Student: The target is a muconolactone Delta-isomerase family protein from an unclassified Streptomyces.

Target sequence: MEFLVDMVTSVPDGTSDEAVSQMRAREADRSRQLAAQGHLRRLWRPPLAPGEWRTWGLFSAQDAADLETVLASMPLRVWRHDTVTPLTAHPNDPGTTD

Starting binder: MSSKLKKFKEKLKEKLKKYKAESEQQYKIVKQLAENFVEVFEIYEDDKGEELTKESALKQIKYIAKKRGDENLKPVYKLMMEALDEVF

Tutor: Every structure and binding outcome here is a computer prediction rather than a measurement.

Student: The first mutant is V40->L + D70->E. The binder's V40, in helix 2, touches the target's M23, and its loop residue D70 forms a salt bridge with the target's R77. What happens?

Tutor: It is expected to be a stronger binder and becomes the incumbent, the design to beat. L40 reaches the target's W79 as well as M23, while E70 keeps the salt bridge and hydrogen bonds to the target's H81. Extra reach could help at either position.

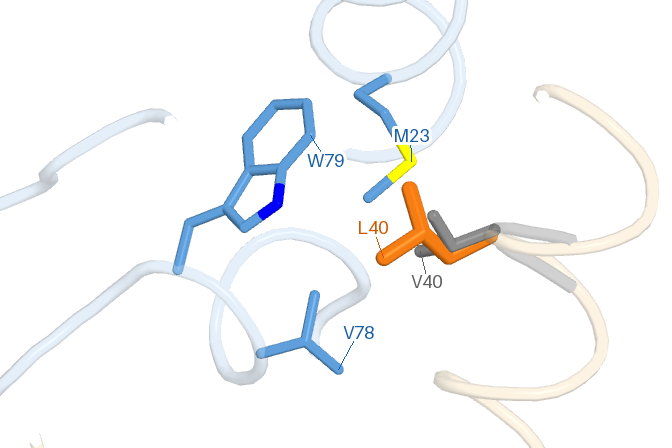
V40->L beside the target's M23, V78 and W79, with the old side chain gray, the new one orange and target residues blue. The close-ups each come from a single predicted structure, whose polar contacts are dashed; the text goes by what most predictions agree on, which may be fewer bonds.

Student: What about Q32->E + D47->Q? Q32, in helix 2, lies against the target's A72 and S73, and the loop residue D47 hydrogen bonds to the target's S16.

Tutor: Predicted binding is essentially unchanged, so the incumbent stays. E32 keeps the same neighbors, and Q47 exchanges the hydrogen bond for contact with the target's E18 and Q22, perhaps an even trade.

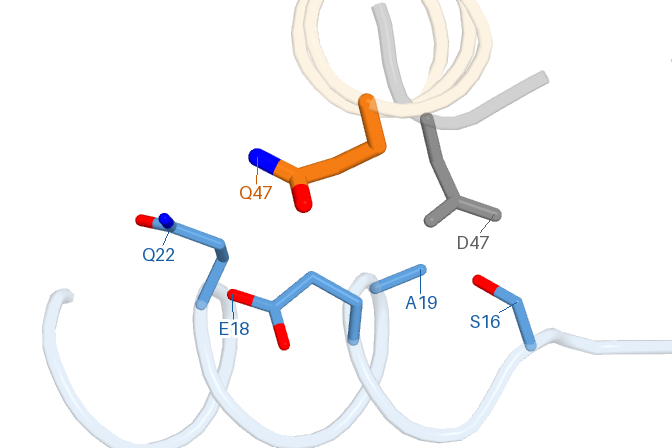
D47->Q with the target's S16, E18, A19 and Q22.

Student: And L33->D + F37->H, both in helix 2? L33 rests on the target's A72 and R77, and F37 on its V78.

Tutor: The pair is predicted to impair binding severely and is dropped. The complex has no reliable arrangement from which to read contacts. Polar groups probably suit this nonpolar packing poorly, though either mutation could be responsible.

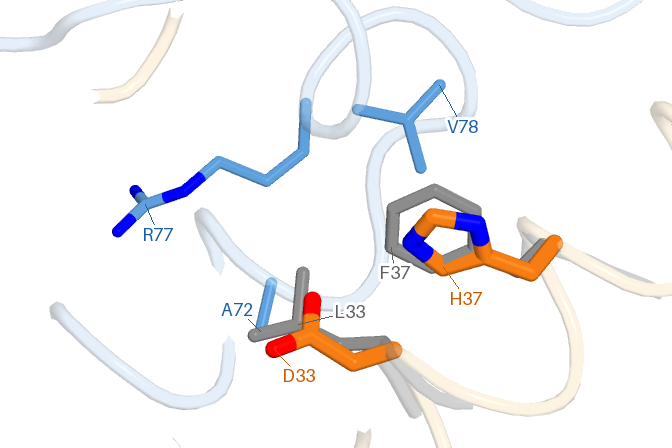
L33->D + F37->H with the target's A72, R77 and V78.

Student: How does Y63->H + L73->Y fare? Y63, in helix 3, touches the target's P12, while L73, in helix 4, has no consistent target contact.

Tutor: It is computed to be favorable, and both mutations carry forward. H63 hydrogen bonds to the backbone of the target's S10 and nestles against P12 and W79. Y73 leans on the target's R77 and hydrogen bonds to it. The smaller ring may fit better at 63, or the gain may come from bringing 73 into the interface.

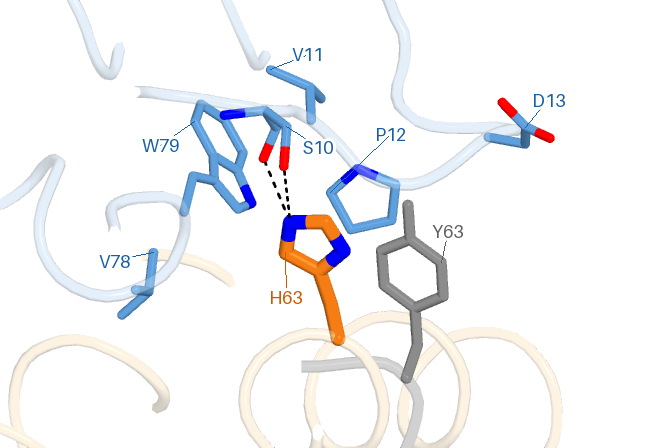
Y63->H with the target's S10, V11, P12, D13, V78 and W79.

Student: Consider E39->L in helix 2. The glutamate lies against the target's R26 and forms a salt bridge with it.

Tutor: This is expected to enhance affinity, giving a new incumbent. L39 still touches R26 and adds the target's M23 and P75, which the binder's N36 now also meets. Covering that nonpolar surface probably outweighs the salt bridge, since charged groups pay a price for leaving water.

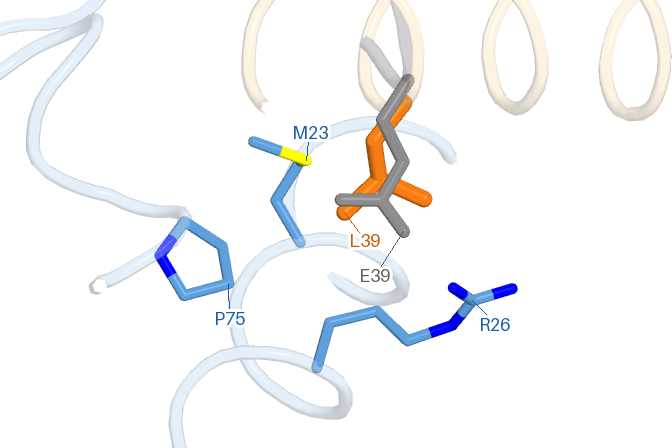
E39->L with the target's M23, R26 and P75.

Student: What of K67->T + R68->K in helix 3? Both old residues graze the target's H81, and K67 also brushes its S10.

Tutor: The predicted effect is neutral, and neither is kept. T67 and K68 still only skim H81, so there seems to be little gained or lost.

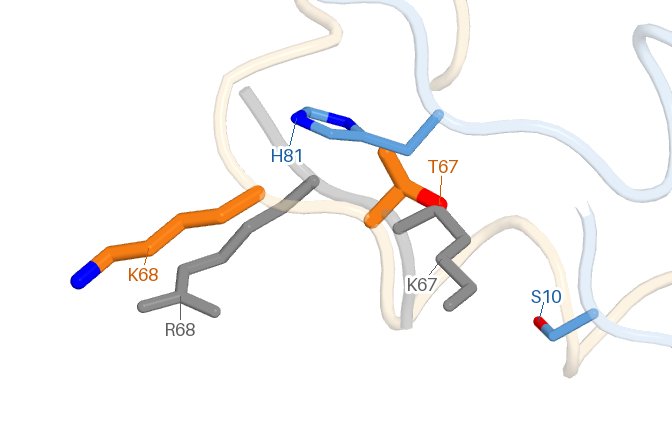
K67->T + R68->K with the target's S10 and H81.

Student: Take D47->Y + H63->R. D47 hydrogen bonds to the target's S16 and sits against its similarly charged E18. H63 hydrogen bonds to the target's S10 and touches P12 and W79.

Tutor: Predicted binding is far weaker, with no dependable docking, so the incumbent stands. A long, charged arginine may not fit where the compact ring sits, but the bulky tyrosine could also be at fault.

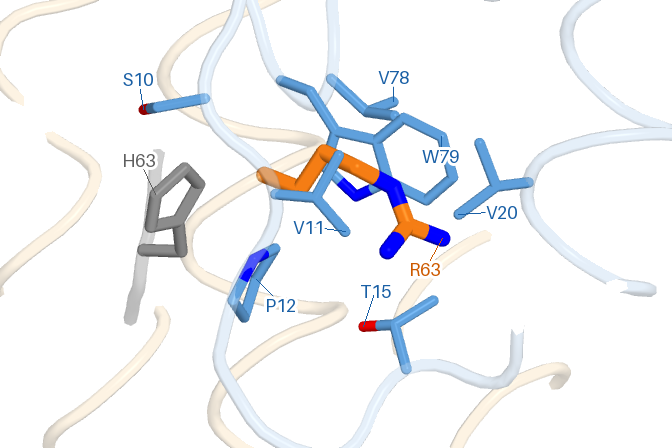
H63->R, laid onto the incumbent's pose, with the target's S10, V11, P12, T15, V20, V78 and W79.

Student: And L33->I + Y73->F? The binder's L33 touches the target's R77, and Y73 hydrogen bonds to that same arginine.

Tutor: Expected affinity is about the same, and the mutant is set aside. I33 shifts to the target's A72, while F73 lies against R77 without the hydrogen bond. The ring may matter more than its hydroxyl.

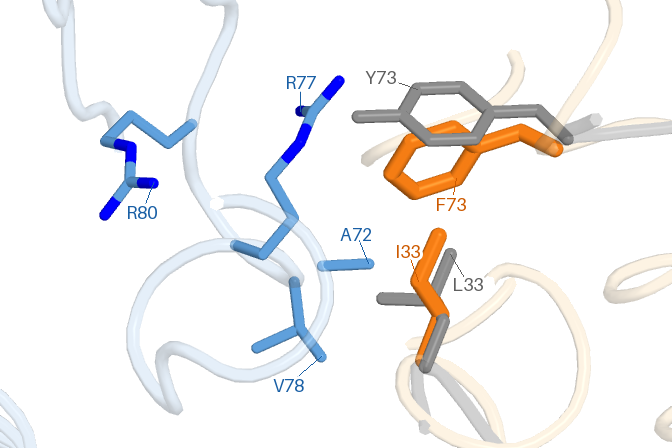
L33->I + Y73->F with the target's A72, R77, V78 and R80.

Student: What does D47->L + E70->D do? D47 still meets the target's S16 and E18. E70 has its salt bridge with the target's R77, but lies near the target's negative E68.

Tutor: It makes no clear difference to predicted binding, so D47 and E70 remain. L47 touches the target's E18 and A19, and D70 has no lasting contact. Each position gives up both a polar attraction and a like-charge repulsion, which may cancel.

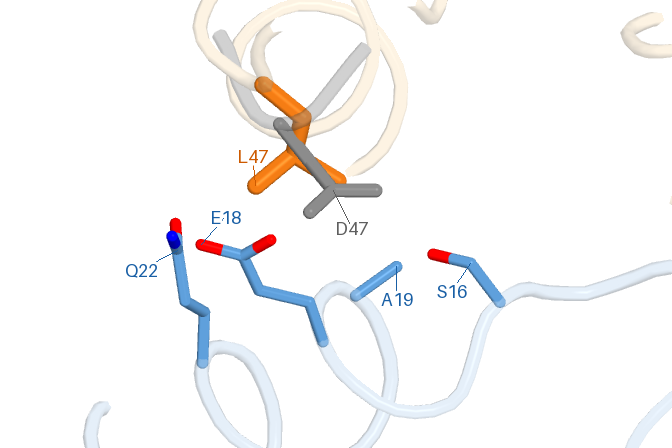
D47->L with the target's S16, E18, A19 and Q22.

Student: How about L33->W, where the leucine rests against the target's R77?

Tutor: It is expected to bind about as well, and leucine stays. W33 also rests on R77, though the binder's Y73 loses its hydrogen bond there. The site apparently has room for a large ring without rewarding it.

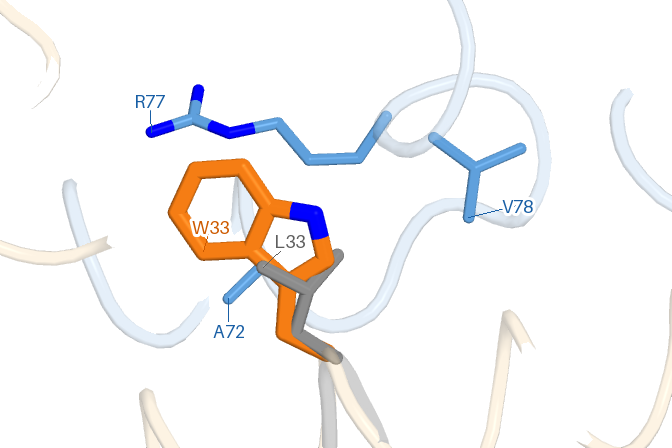
L33->W with the target's A72, R77 and V78.

Student: Now I64->A + K67->Q, in helix 3. I64 touches the target's V78, and K67 lightly brushes its S10 and H81.

Tutor: This mutant is predicted to improve binding and takes over as the incumbent. A64 only just reaches V78, while the backbone of Q67 hydrogen bonds to H81. The binder's Q32 also gains a bond to the backbone of the target's T69. Less bulk at 64 may let the helix settle closer, or glutamine may suit the target's strand, but their effects cannot be separated.

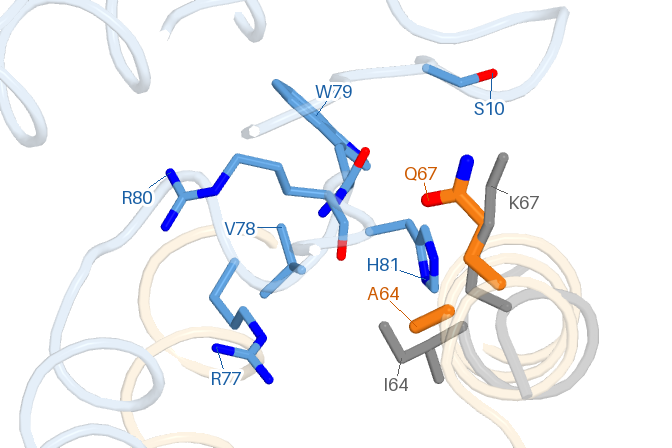
I64->A + K67->Q with the target's S10, R77, V78, W79, R80 and H81.

Student: What about L33->D + Q60->V? L33 now touches the target's R77 and V78. Q60, in helix 3, lies on the target's P12 and hydrogen bonds to its T15 and W79.

Tutor: The pair is computed to be highly unfavorable and is discarded. D33 makes only glancing contact with the target's A72 and R77, and V60 has no stable partner. Both mutants containing D33 fare very poorly, which casts suspicion on it despite the positive arginine nearby. Yet it never appears alone, and losing the Q60 hydrogen bonds may also be costly.

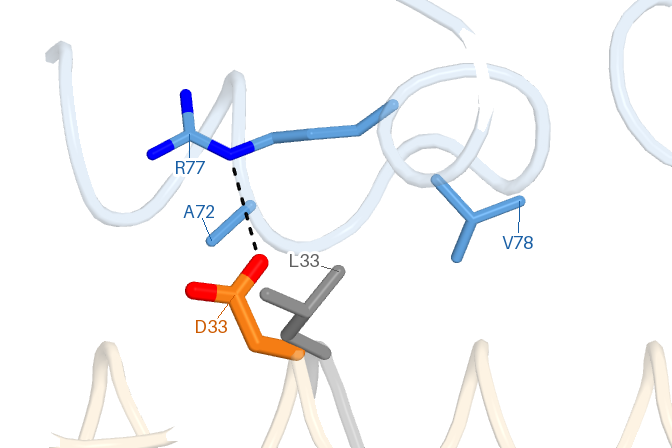
L33->D with the target's A72, R77 and V78.

Student: And Q32->Y? The glutamine hydrogen bonds to the backbone of the target's T69 and touches A72 and S73.

Tutor: Predicted binding holds level, so Q32 is retained. Tyrosine covers A72 and S73 without the hydrogen bond. Since glutamate also appears tolerated, this position seems undemanding.

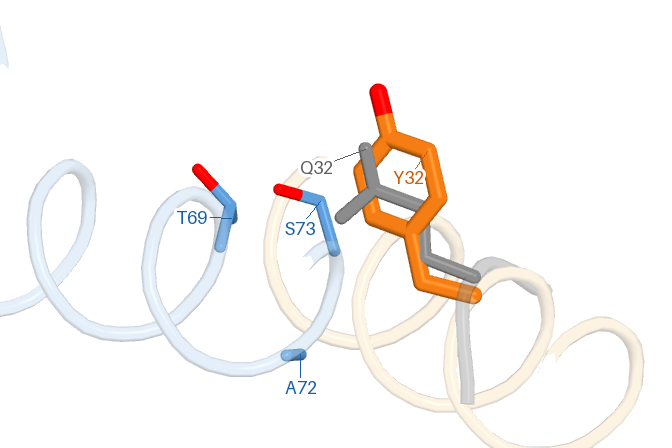
Q32->Y with the target's T69, A72 and S73.

Student: What happens with K59->R in helix 3? The lysine touches the target's P12 and D13 and hydrogen bonds to the D13 backbone.

Tutor: No real change in affinity is expected, and the incumbent stays. R59 merely skims the target's P12, D13 and G14, suggesting that the lysine's closer contacts contribute little.

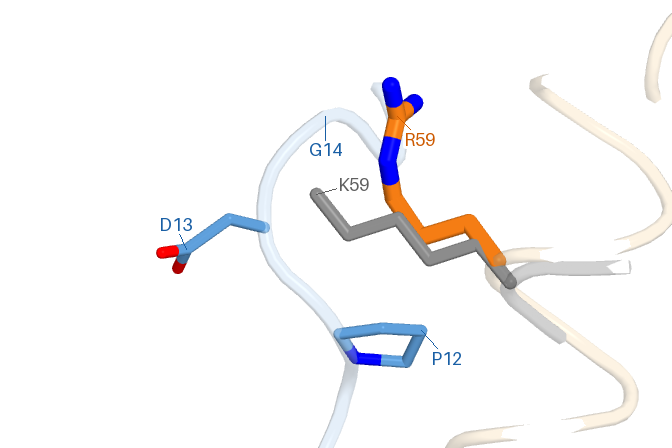
K59->R with the target's P12, D13 and G14.

Student: Consider R68->I + V76->A. The binder's R68 now hydrogen bonds to the backbone of the target's R77 and R80, while lying against the positive R77. V76, in helix 4, makes no regular target contact.

Tutor: Predicted binding is stronger, and both mutations join the incumbent. I68 rests on R77, while A76 stays clear of the target. The binder's A64 now sits against the target's V78, and H63 and Q67 against its W79. Relief of charge repulsion plausibly allows a closer fit, though A76 could help indirectly.

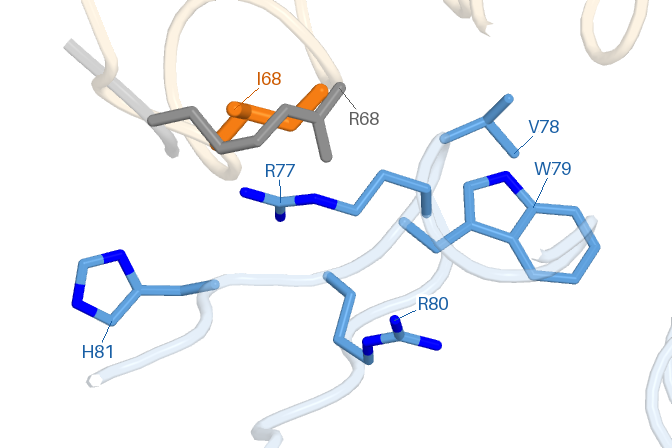
R68->I with the target's R77, V78, W79, R80 and H81.

Student: And L33->V, with the leucine touching the target's R77 and V78?

Tutor: It is expected to be a weaker binder, so leucine is kept. V33 only grazes the target's A72, and the binder's I29 and N36 lose contact with the target's A72 and P75, respectively. Valine is probably too small to fill a space that isoleucine and tryptophan appear to manage.

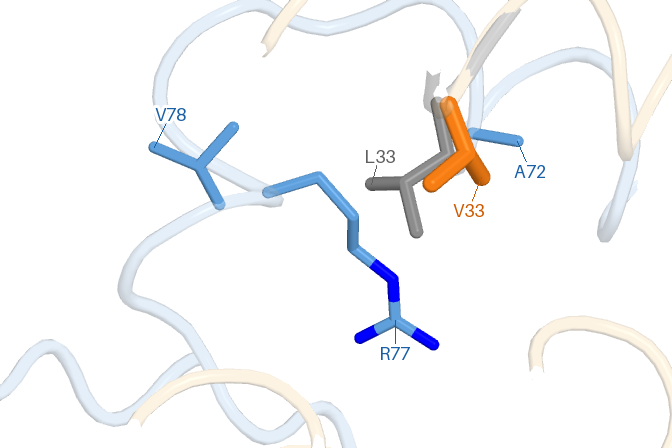
L33->V with the target's A72, R77 and V78.

Student: Which design is best overall?

Tutor: The one carrying E39->L + V40->L + Y63->H + I64->A + K67->Q + R68->I + D70->E + L73->Y + V76->A. Its predicted binding is far stronger than the starting design's, and its interface is modelled with confidence.

Final binder: MSSKLKKFKEKLKEKLKKYKAESEQQYKIVKQLAENFVLLFEIYEDDKGEELTKESALKQIKHAAKQIGEENYKPAYKLMMEALDEVF

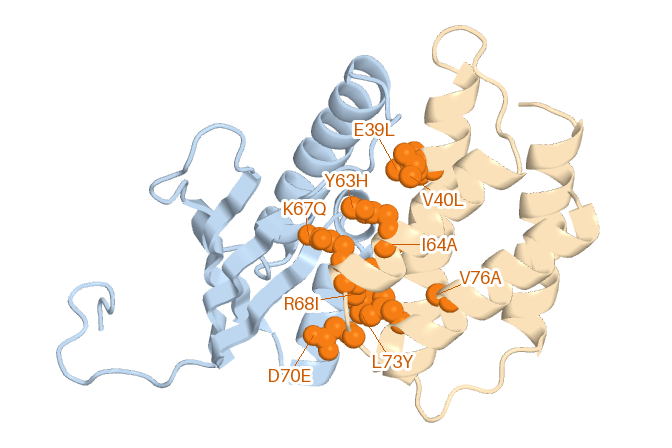
The final complex, with the target pale blue, the binder pale orange and side chains that differ from the start as orange spheres.

Student: So what does this target want from a binder?

Tutor: The predictions favor a nonpolar face on helix 2. The binder's L33 and F37 cover the target's R77 and V78, while L39, L40 and I43 gather around its M23. Position 33 seems to need a hydrophobic side chain larger than valine, and at 39 leucine is preferred to a salt-bridging glutamate.

On helix 3, they favor compact or neutral polar groups: Q60 bonding to the target's T15 and W79, H63 to its S10, and Q67 to the backbone of its V8 and H81, with a small residue at 64. Beside the target's R77, they favor a nonpolar residue at binder position 68 and an aromatic ring at 73. These preferences come from paired mutations, so each is less certain individually.

Binder positions 32 and 59 look tolerant, and 47 appears to accept aspartate, glutamine or leucine. The predictions argue against valine at 33, against aspartate there combined with H37 or V60, and against Y47 together with R63.